Student: The target is an OsmC family protein from a Rikenellaceae bacterium: MESIKLEMTSDRRFLPAGGRNLADYNPKELMLVAMGDCAGRTALAIMEKMRLEPVAFEVETEGTIDTDRVQAETRFTAFVVTYNVTCLRFEDQDRISRALELAHDKHCGVVAMMRRIAPVDRRILIHSIEAENK

The starting minibinder is: SENERRIRVMKIILRLAKAAGQPITISFVQRAVELMDEALAAGPPKTPEEYEEMGRRIMEQAARDVAEAERREAAQ

A model of the two together, with the target as the first chain:
């Protein structure tokens, strides 16, 4: 299992968690970085059009490796992209979820390309600082 | 209301974190919310100045707590 977590910065870009040096990523990890970056940036663009602003946003991309093959032909057999978003208002949660679904299912080109390689599942986690009223 | 106070304090925390260059990660926000809820339960602010002071104190403590947690993970 390979896994890469990206964190949204204050200027709405995505960087690897923990400040890991790019030179230390192997090519499979770099593919996961590309998936997460595209997914996150696409989701932010949709949220912006919907006038939604996440407080914090993290994208984690996991890839399962087929270990039964010749080493030179190692392949991903499955991907999972996890979207973790914190927002201010409770009422924004459903619209953020919709934006994430649209980004992942319809609009992220990198996710679409990777589906040709292996199944790509999604997980959506949304929390608001405002508690649900009554 | 309690939600209005939570939002008001959190907005201050986020503004101060951005100004200080503190990364606004899921872990930072989660810790800031925990500290905020403890502080509000102990005594909600009554003046704008008290809101600002609470926000500053919490932002600084959450930043320290997250940095400490990251150091512990790195030392494993």
């Amino acid at each position: 299992m390979e896994s890469i977590k990206l964190e949204m910065t204050s200027d709405r870009r995505f960087l690897p968690a923990g400040g890991r040096n790019l030179a230390d990523y192997n090519p499979k990890e770099l593919m996961l970085v590309a998936m997460g970056d595209c997914a996150g940036r696409t989701a932010l663009a949709i949220m912006e059009k919907m006038r939604l602003e996440p407080v914090a946003f993290e994208v984690e991309t996991e890839g399962t490796i087929d270990t039964d093959r010749v080493q030179a032909e190692t392949r991903f057999t499955a991907f999972v992209v996890t979207y973790n978003v914190t927002c201010l208002r409770f009422e924004d949660q459903d619209r953020i979820s919709r934006a994430l679904e649209l980004a992942h299912d319809k609009h992220c080109g990198v996710v679409a390309m990777m589906r040709r390689i292996a199944p790509v599942d999604r997980r959506i986690l949304i929390h608001s600082i405002e508690a649900e009223n009554k | 209301s309690e939600n209005e106070r939570r939002i008001r304090v959190m907005k201050i925390i986020l503004r101060l974190a951005k100004a200080a260059g503190q990364p606004i990660t899921i872990s930072f926000v989660q810790r800031a919310v925990e500290l905020m809820d403890e502080a509000l339960a102990a005594g909600p602010p009554k003046t704008p100045e008290e809101y600002e002071e609470m926000g500053r104190r919490i932002m600084e403590q959450a930043a320290r707590d997250v940095a400490e947690a990251e150091r512990r993970e790195a030392a494993q």

Where do they meet?

Tutor: On the target's strands, around Glu7, Val55, Ala56, Glu58 and Asn84, and its loops, around Leu88 and Ile129 to Ala131. The binder uses its first helix, the following loop and the start of its second helix. All structures and binding effects here are computed, not measured.

Student: How does binding shift, if at all, with the binder substitutions N3D, S27M and V29F?

Tutor: It is predicted to shift far downward. Asn3 hydrogen-bonds to target Ala131 and Asn133, while Ser27 and Val29 only graze the target. The candidate has no reliable pose, and the three effects can't be separated.

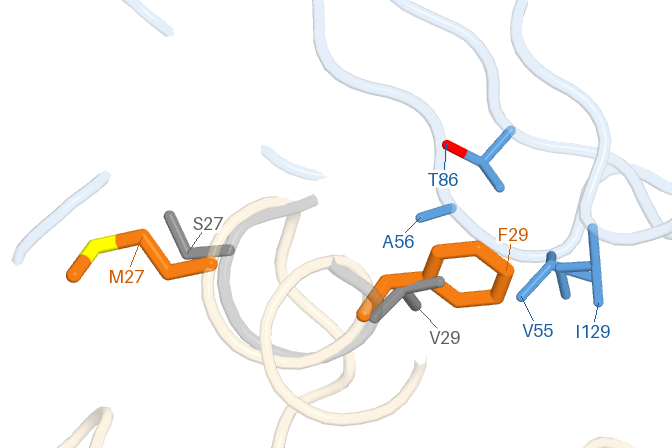
V29F and S27M overlaid on the earlier pose near target Val55, Ala56, Thr86 and Ile129, with old side chains gray, new ones orange and target residues blue. In every panel, a dashed line is a polar contact in that particular model; some don't hold up in repeat predictions, and the text doesn't count them.

Student: How does the E70R candidate compare with the starting design?

Tutor: It is predicted to bind more tightly and becomes the baseline. Glu70, in the third helix, has no lasting target contact, whereas arginine forms a salt bridge with target Glu7. A positive charge plausibly suits that acidic neighbor better than a negative one.

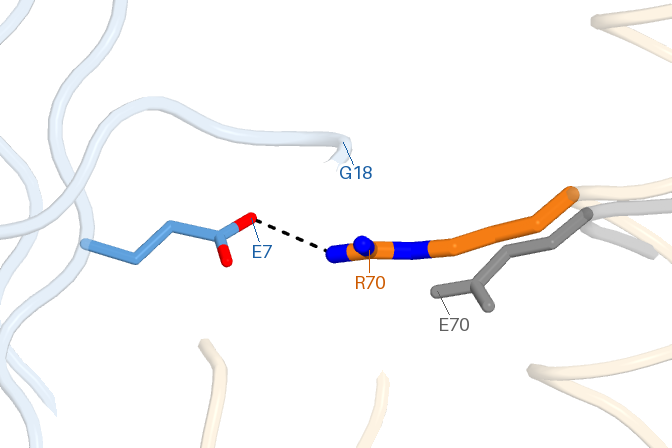
E70R with target Glu7 and Gly18.

Student: What consequence do N3R, M10L and I24W have?

Tutor: Predicted binding becomes much weaker. Arg3 gains a salt bridge with target Glu130 but loses the hydrogen bond to Ala131's backbone. Leu10 still rests on target Ile129, while Trp24 trades target Val55 for Ser10. Binder Arg6 also loses its hydrogen bond to Ile129's backbone, so several losses could contribute.

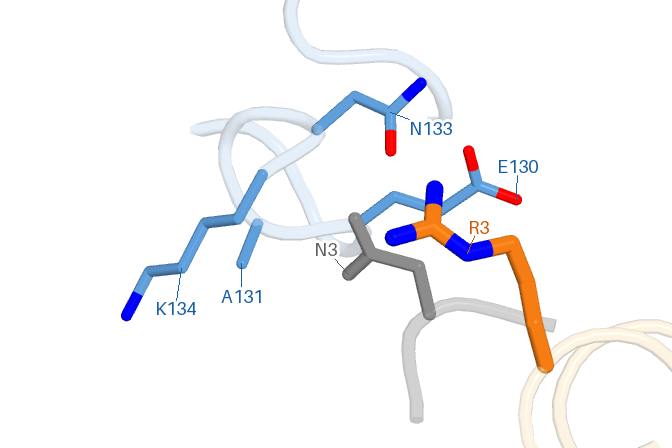
N3R with target Glu130, Ala131, Asn133 and Lys134.

Student: What's I7L likely to do?

Tutor: Likely next to nothing, the predictions say, so Ile7 stays. Both similarly sized hydrophobic side chains lie against target Leu88, Ile129 and Glu130.

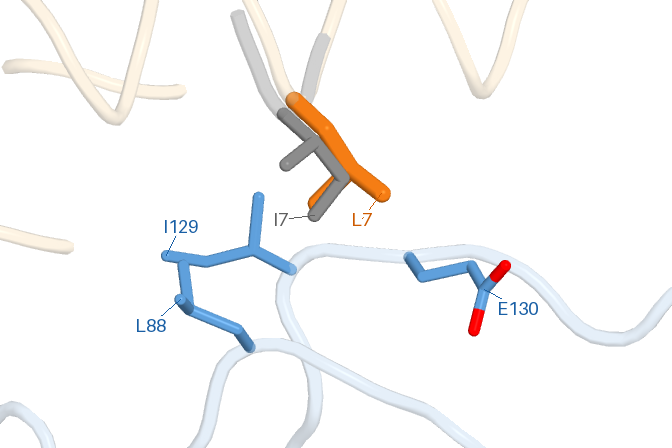
I7L with target Leu88, Ile129 and Glu130.

Student: Would E2M, I26P and V29F leave it binding any differently?

Tutor: Yes, far more weakly, in a different modelled pose. Met2 loses a salt bridge with target Lys134, and Phe29 now leans on target Val55 and Leu88. Ile26 sits against target Ala56, Glu58 and Asn84, with a backbone hydrogen bond to Glu58; proline, which lacks a backbone NH, merely brushes Arg89. No single substitution can be blamed.

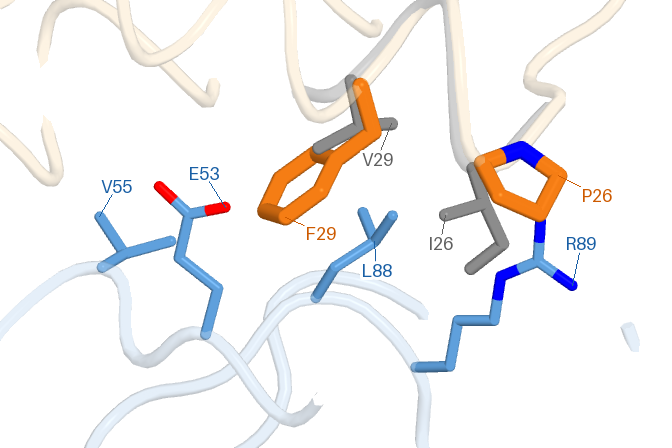
I26P and V29F, with the old binder overlaid on the new pose, near target Val55, Leu88 and Arg89.

Student: How does binding shift with K11L, I26G and V29L?

Tutor: Sharply downward in the prediction, with no dependable pose. Lys11 normally lies against target Leu88, and glycine removes the side chain that covers target Ala56, Glu58 and Asn84. That loss may matter, but it isn't isolated.

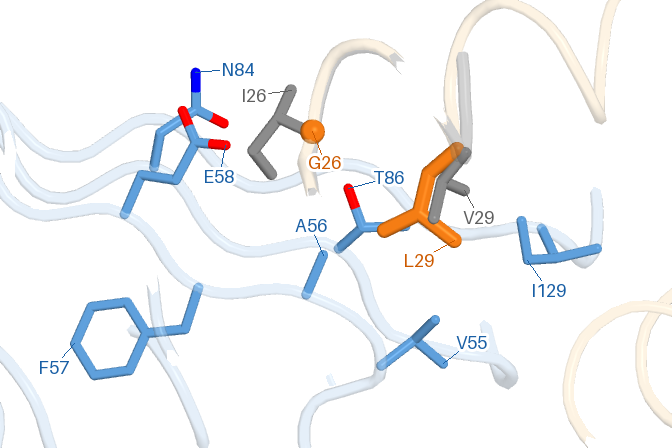
I26G and V29L overlaid on the earlier pose near target Val55, Ala56, Glu58 and Asn84.

Student: How does N3W compare with the baseline?

Tutor: It is expected to bind far more weakly. Asn3 nestles against target Glu130, Ala131 and Lys134 and hydrogen-bonds to Ala131's backbone. Tryptophan yields no trustworthy pose, perhaps because its large ring can't reproduce that polar fit.

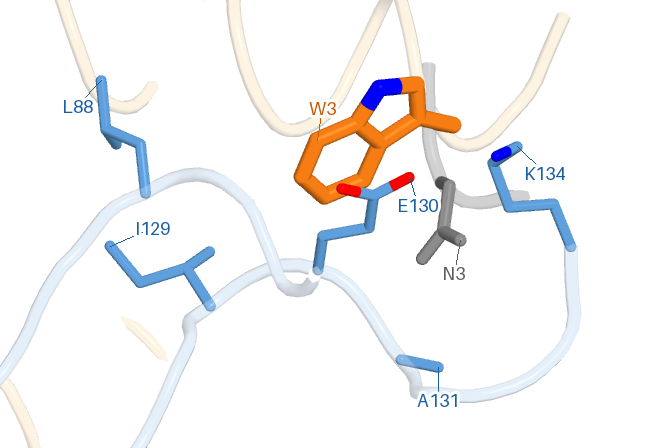
N3W with target Ile129, Glu130, Ala131 and Lys134.

Student: What follows from R6K, I26E and R70P?

Tutor: Computed binding becomes much weaker, and the pose changes. Lys6 touches target Ile129 without arginine's hydrogen bond, Glu26 leaves its patch to hydrogen-bond with target His127, and Pro70 loses the bridge to target Glu7. Repulsion between Glu26 and target Glu58 is one possible contributor.

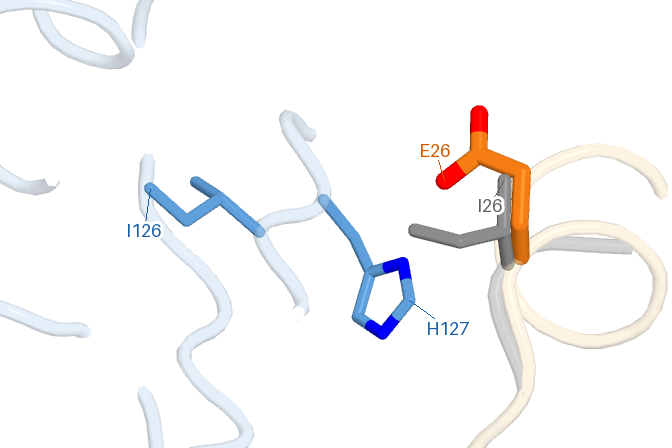
I26E, with the old binder overlaid on the new pose, near target Ile126 and His127.

Student: What's T25A likely to do?

Tutor: Greatly diminish predicted binding. Thr25, in the loop, presses against target Glu7, whereas alanine only skims Glu7, Ala56 and Glu58. Threonine may also stabilize the start of the second helix, as it often does in such positions.

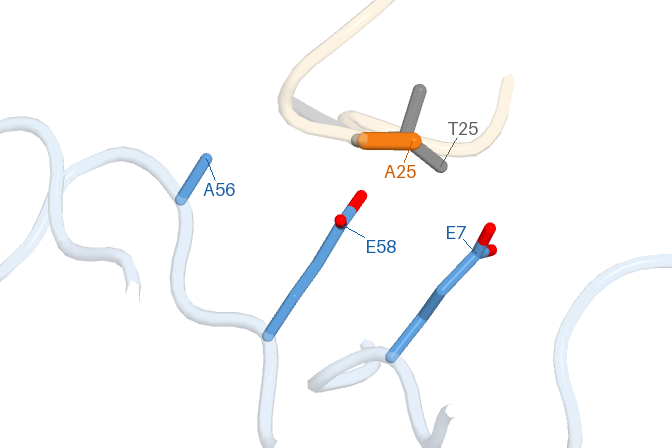
T25A with target Glu7, Ala56 and Glu58.

Student: Would R6Y bind any differently?

Tutor: Yes, it is modelled to bind far more weakly and has no convincing pose. Arg6 hydrogen-bonds to target Ile129's backbone, and a rigid ring probably can't mimic arginine's flexible reach.

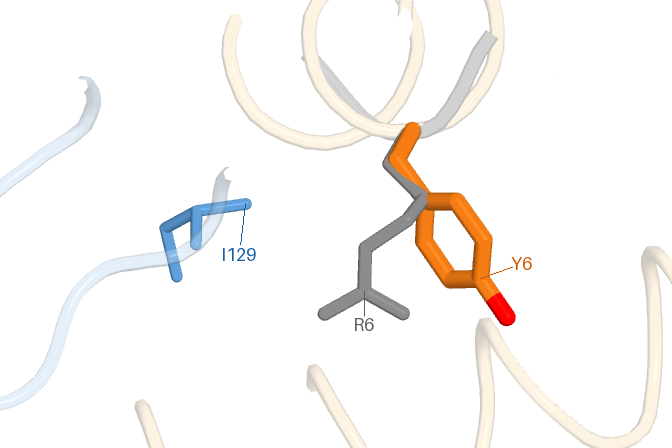
R6Y overlaid on the earlier pose beside target Ile129.

Student: How does binding shift with I26H?

Tutor: Downward, by the prediction. Histidine keeps isoleucine's target neighbors, adds Phe57 and Val85, and hydrogen-bonds to Glu58, Asn84 and Thr86, though the backbone bond to Glu58 is gone. The new bonds may not repay that loss and the cost of burying a polar ring.

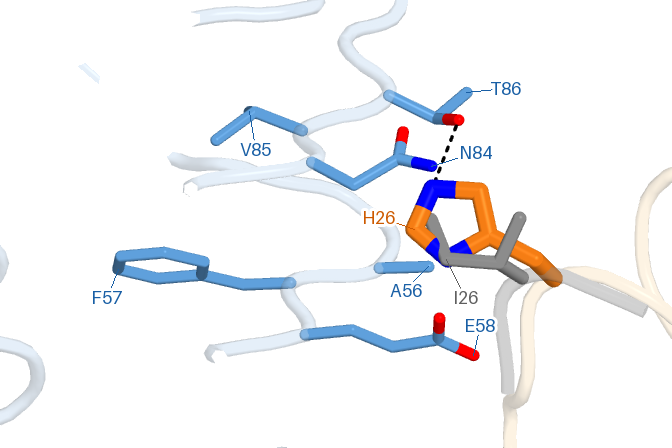
I26H with target Ala56, Phe57, Glu58, Asn84, Val85 and Thr86.

Student: How does a candidate with N3Q, K11R and G55A compare?

Tutor: It is predicted to bind more tightly, and all three enter the baseline. Gln3 keeps the hydrogen bond to target Ala131's backbone. Arg11 still lies on target Leu88, although near the like-charged Arg89, and binder Val29 now meets target Ile129. Binder Ala55 has no persistent target contact but might stabilize the third helix better than glycine. The credit can't be divided.

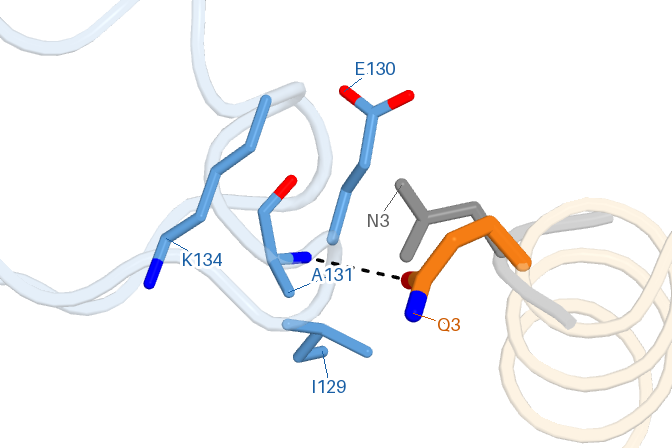
N3Q with target Ile129, Glu130, Ala131 and Lys134.

Student: What consequence do Q3E, I7L and T47S have?

Tutor: Essentially none for predicted binding, so the baseline stands. Glu3 preserves the bond to target Ala131's backbone, Leu7 keeps target Leu88, Arg89 and Glu130, and loop position 47 stays out of steady contact.

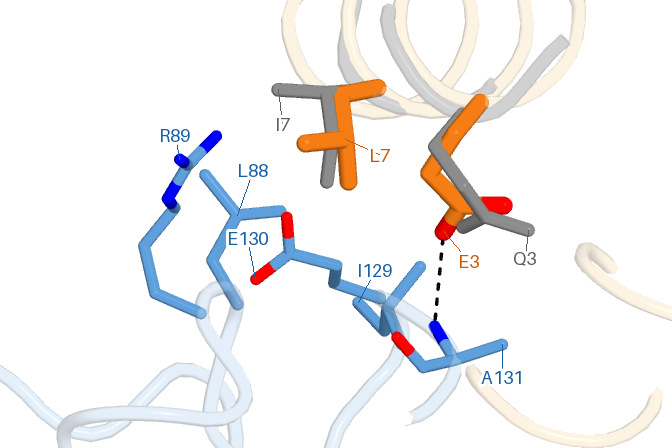
I7L and Q3E with target Leu88, Arg89, Glu130 and Ala131.

Student: What are I7L, L16F and A69E likely to do?

Tutor: Likely little, by the computation, and none is kept. Leu7 holds target Leu88 and Glu130 while exchanging Arg89 for Ile129. Binder positions 16 and 69 have no regular target contact before or after.

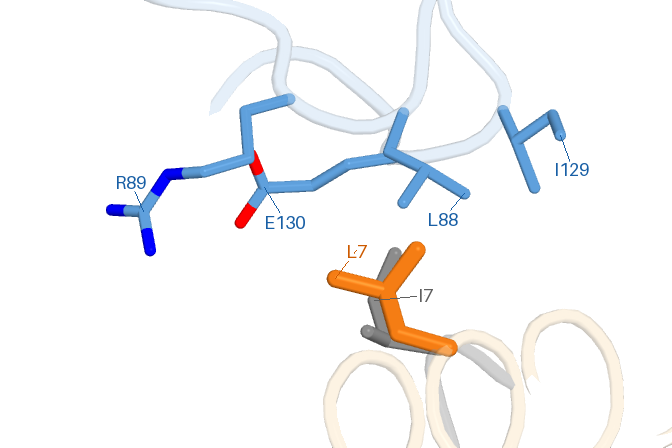
I7L with target Leu88, Arg89, Ile129 and Glu130.

Student: Would I26Y bind any differently?

Tutor: Yes, far more weakly in the model. Tyrosine still covers target Ala56, Glu58 and Asn84, but the backbone bond to Glu58 disappears, as with histidine. Binder Ile24 also leaves target Val55, and Arg70 loses target Glu7, suggesting that the ring pushes this region out of place.

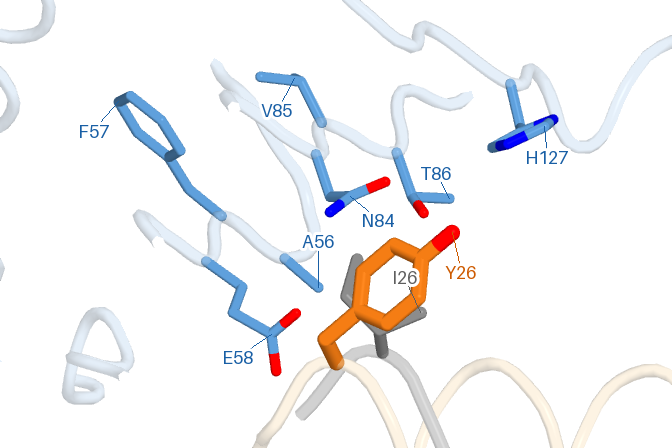
I26Y with target Ala56, Glu58 and Asn84.

Student: How does binding shift with I24V?

Tutor: It hardly shifts in the prediction, and Ile24 stays. Valine still reaches target Val55, so a smaller branched side chain seems sufficient.

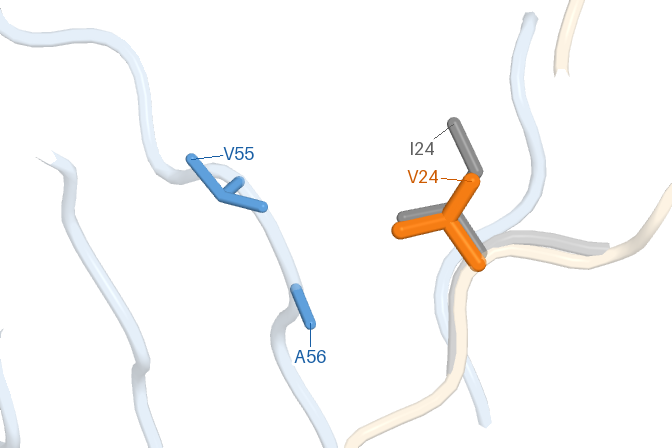
I24V with target Val55 and Ala56.

Student: How does I24F compare with the baseline?

Tutor: It is expected to bind more weakly. Phenylalanine keeps target Val55 and adds Ser10, and the binder gains contacts elsewhere, so contacts don't explain the decline. The ring may fit this loop less comfortably.

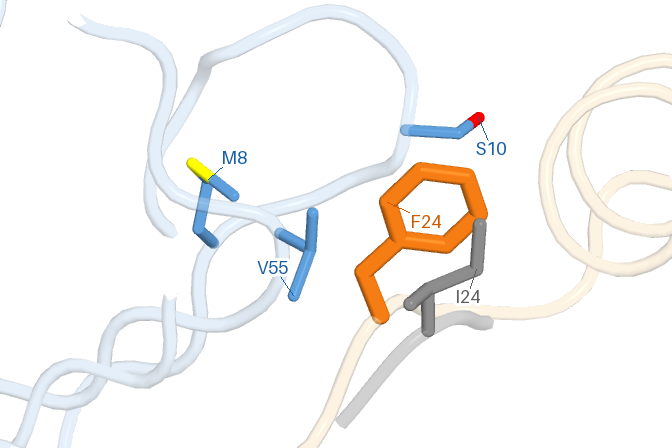
I24F with target Met8, Ser10 and Val55.

Student: What follows from I7W, R11Y and I26K?

Tutor: Predicted binding becomes much weaker, without a credible pose. Two large rings replace the residues lying on target Leu88, and a charge replaces the hydrophobic contact with target Ala56. Any of them could be responsible.

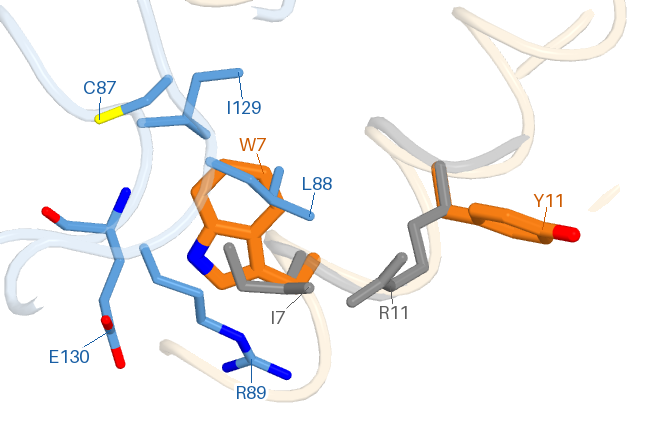
I7W and R11Y overlaid on the earlier pose near target Leu88, Arg89, Ile129 and Glu130.

Student: What's R70N likely to do?

Tutor: Likely little to computed binding, so Arg70 stays. Asparagine loses the salt bridge with target Glu7 at no evident cost. The earlier gain may therefore owe more to removing glutamate than to forming the bridge, though the baseline has since changed.

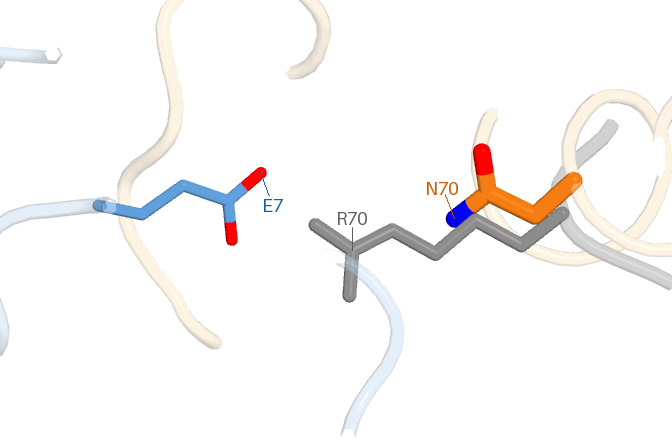
R70N with target Glu7.

Student: Which design is best overall?

Tutor: The one carrying N3Q, K11R, G55A and E70R, with a confidently modelled interface and far stronger predicted binding than the start: SEQERRIRVMRIILRLAKAAGQPITISFVQRAVELMDEALAAGPPKTPEEYEEMARRIMEQAARDVAEARRREAAQ

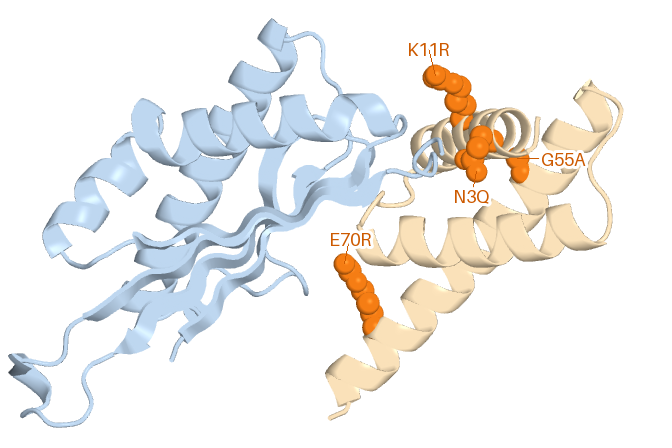
The final complex, target pale blue and binder pale orange, with side chains that differ from the start as orange spheres.

Student: So what does this target want from a binder?

Tutor: Along its strands, the predictions favor compact, branched side chains: binder Ile26 against Ala56, Glu58 and Asn84 with its backbone hydrogen bond intact, Thr25 against Glu7, and isoleucine or valine at 24 against Val55.

At the target's loops, they favor binder Arg6 bonding to Ile129's backbone, isoleucine or leucine at 7 against Leu88, and a modest polar residue at 3, such as glutamine, bonding to Ala131's backbone. The best design also keeps Met10 and Val29 on target Ile129, Leu14 on Val55 and Arg11 on Leu88, though their individual worth is untested. At binder position 70, arginine is favored over glutamate, and asparagine does about as well as arginine.

The predictions argue against aromatic rings at binder positions 3, 6, 24 and 26, and against trimming Thr25 to alanine. Extra contacts are no guarantee of improvement, especially when they come at the expense of a backbone hydrogen bond.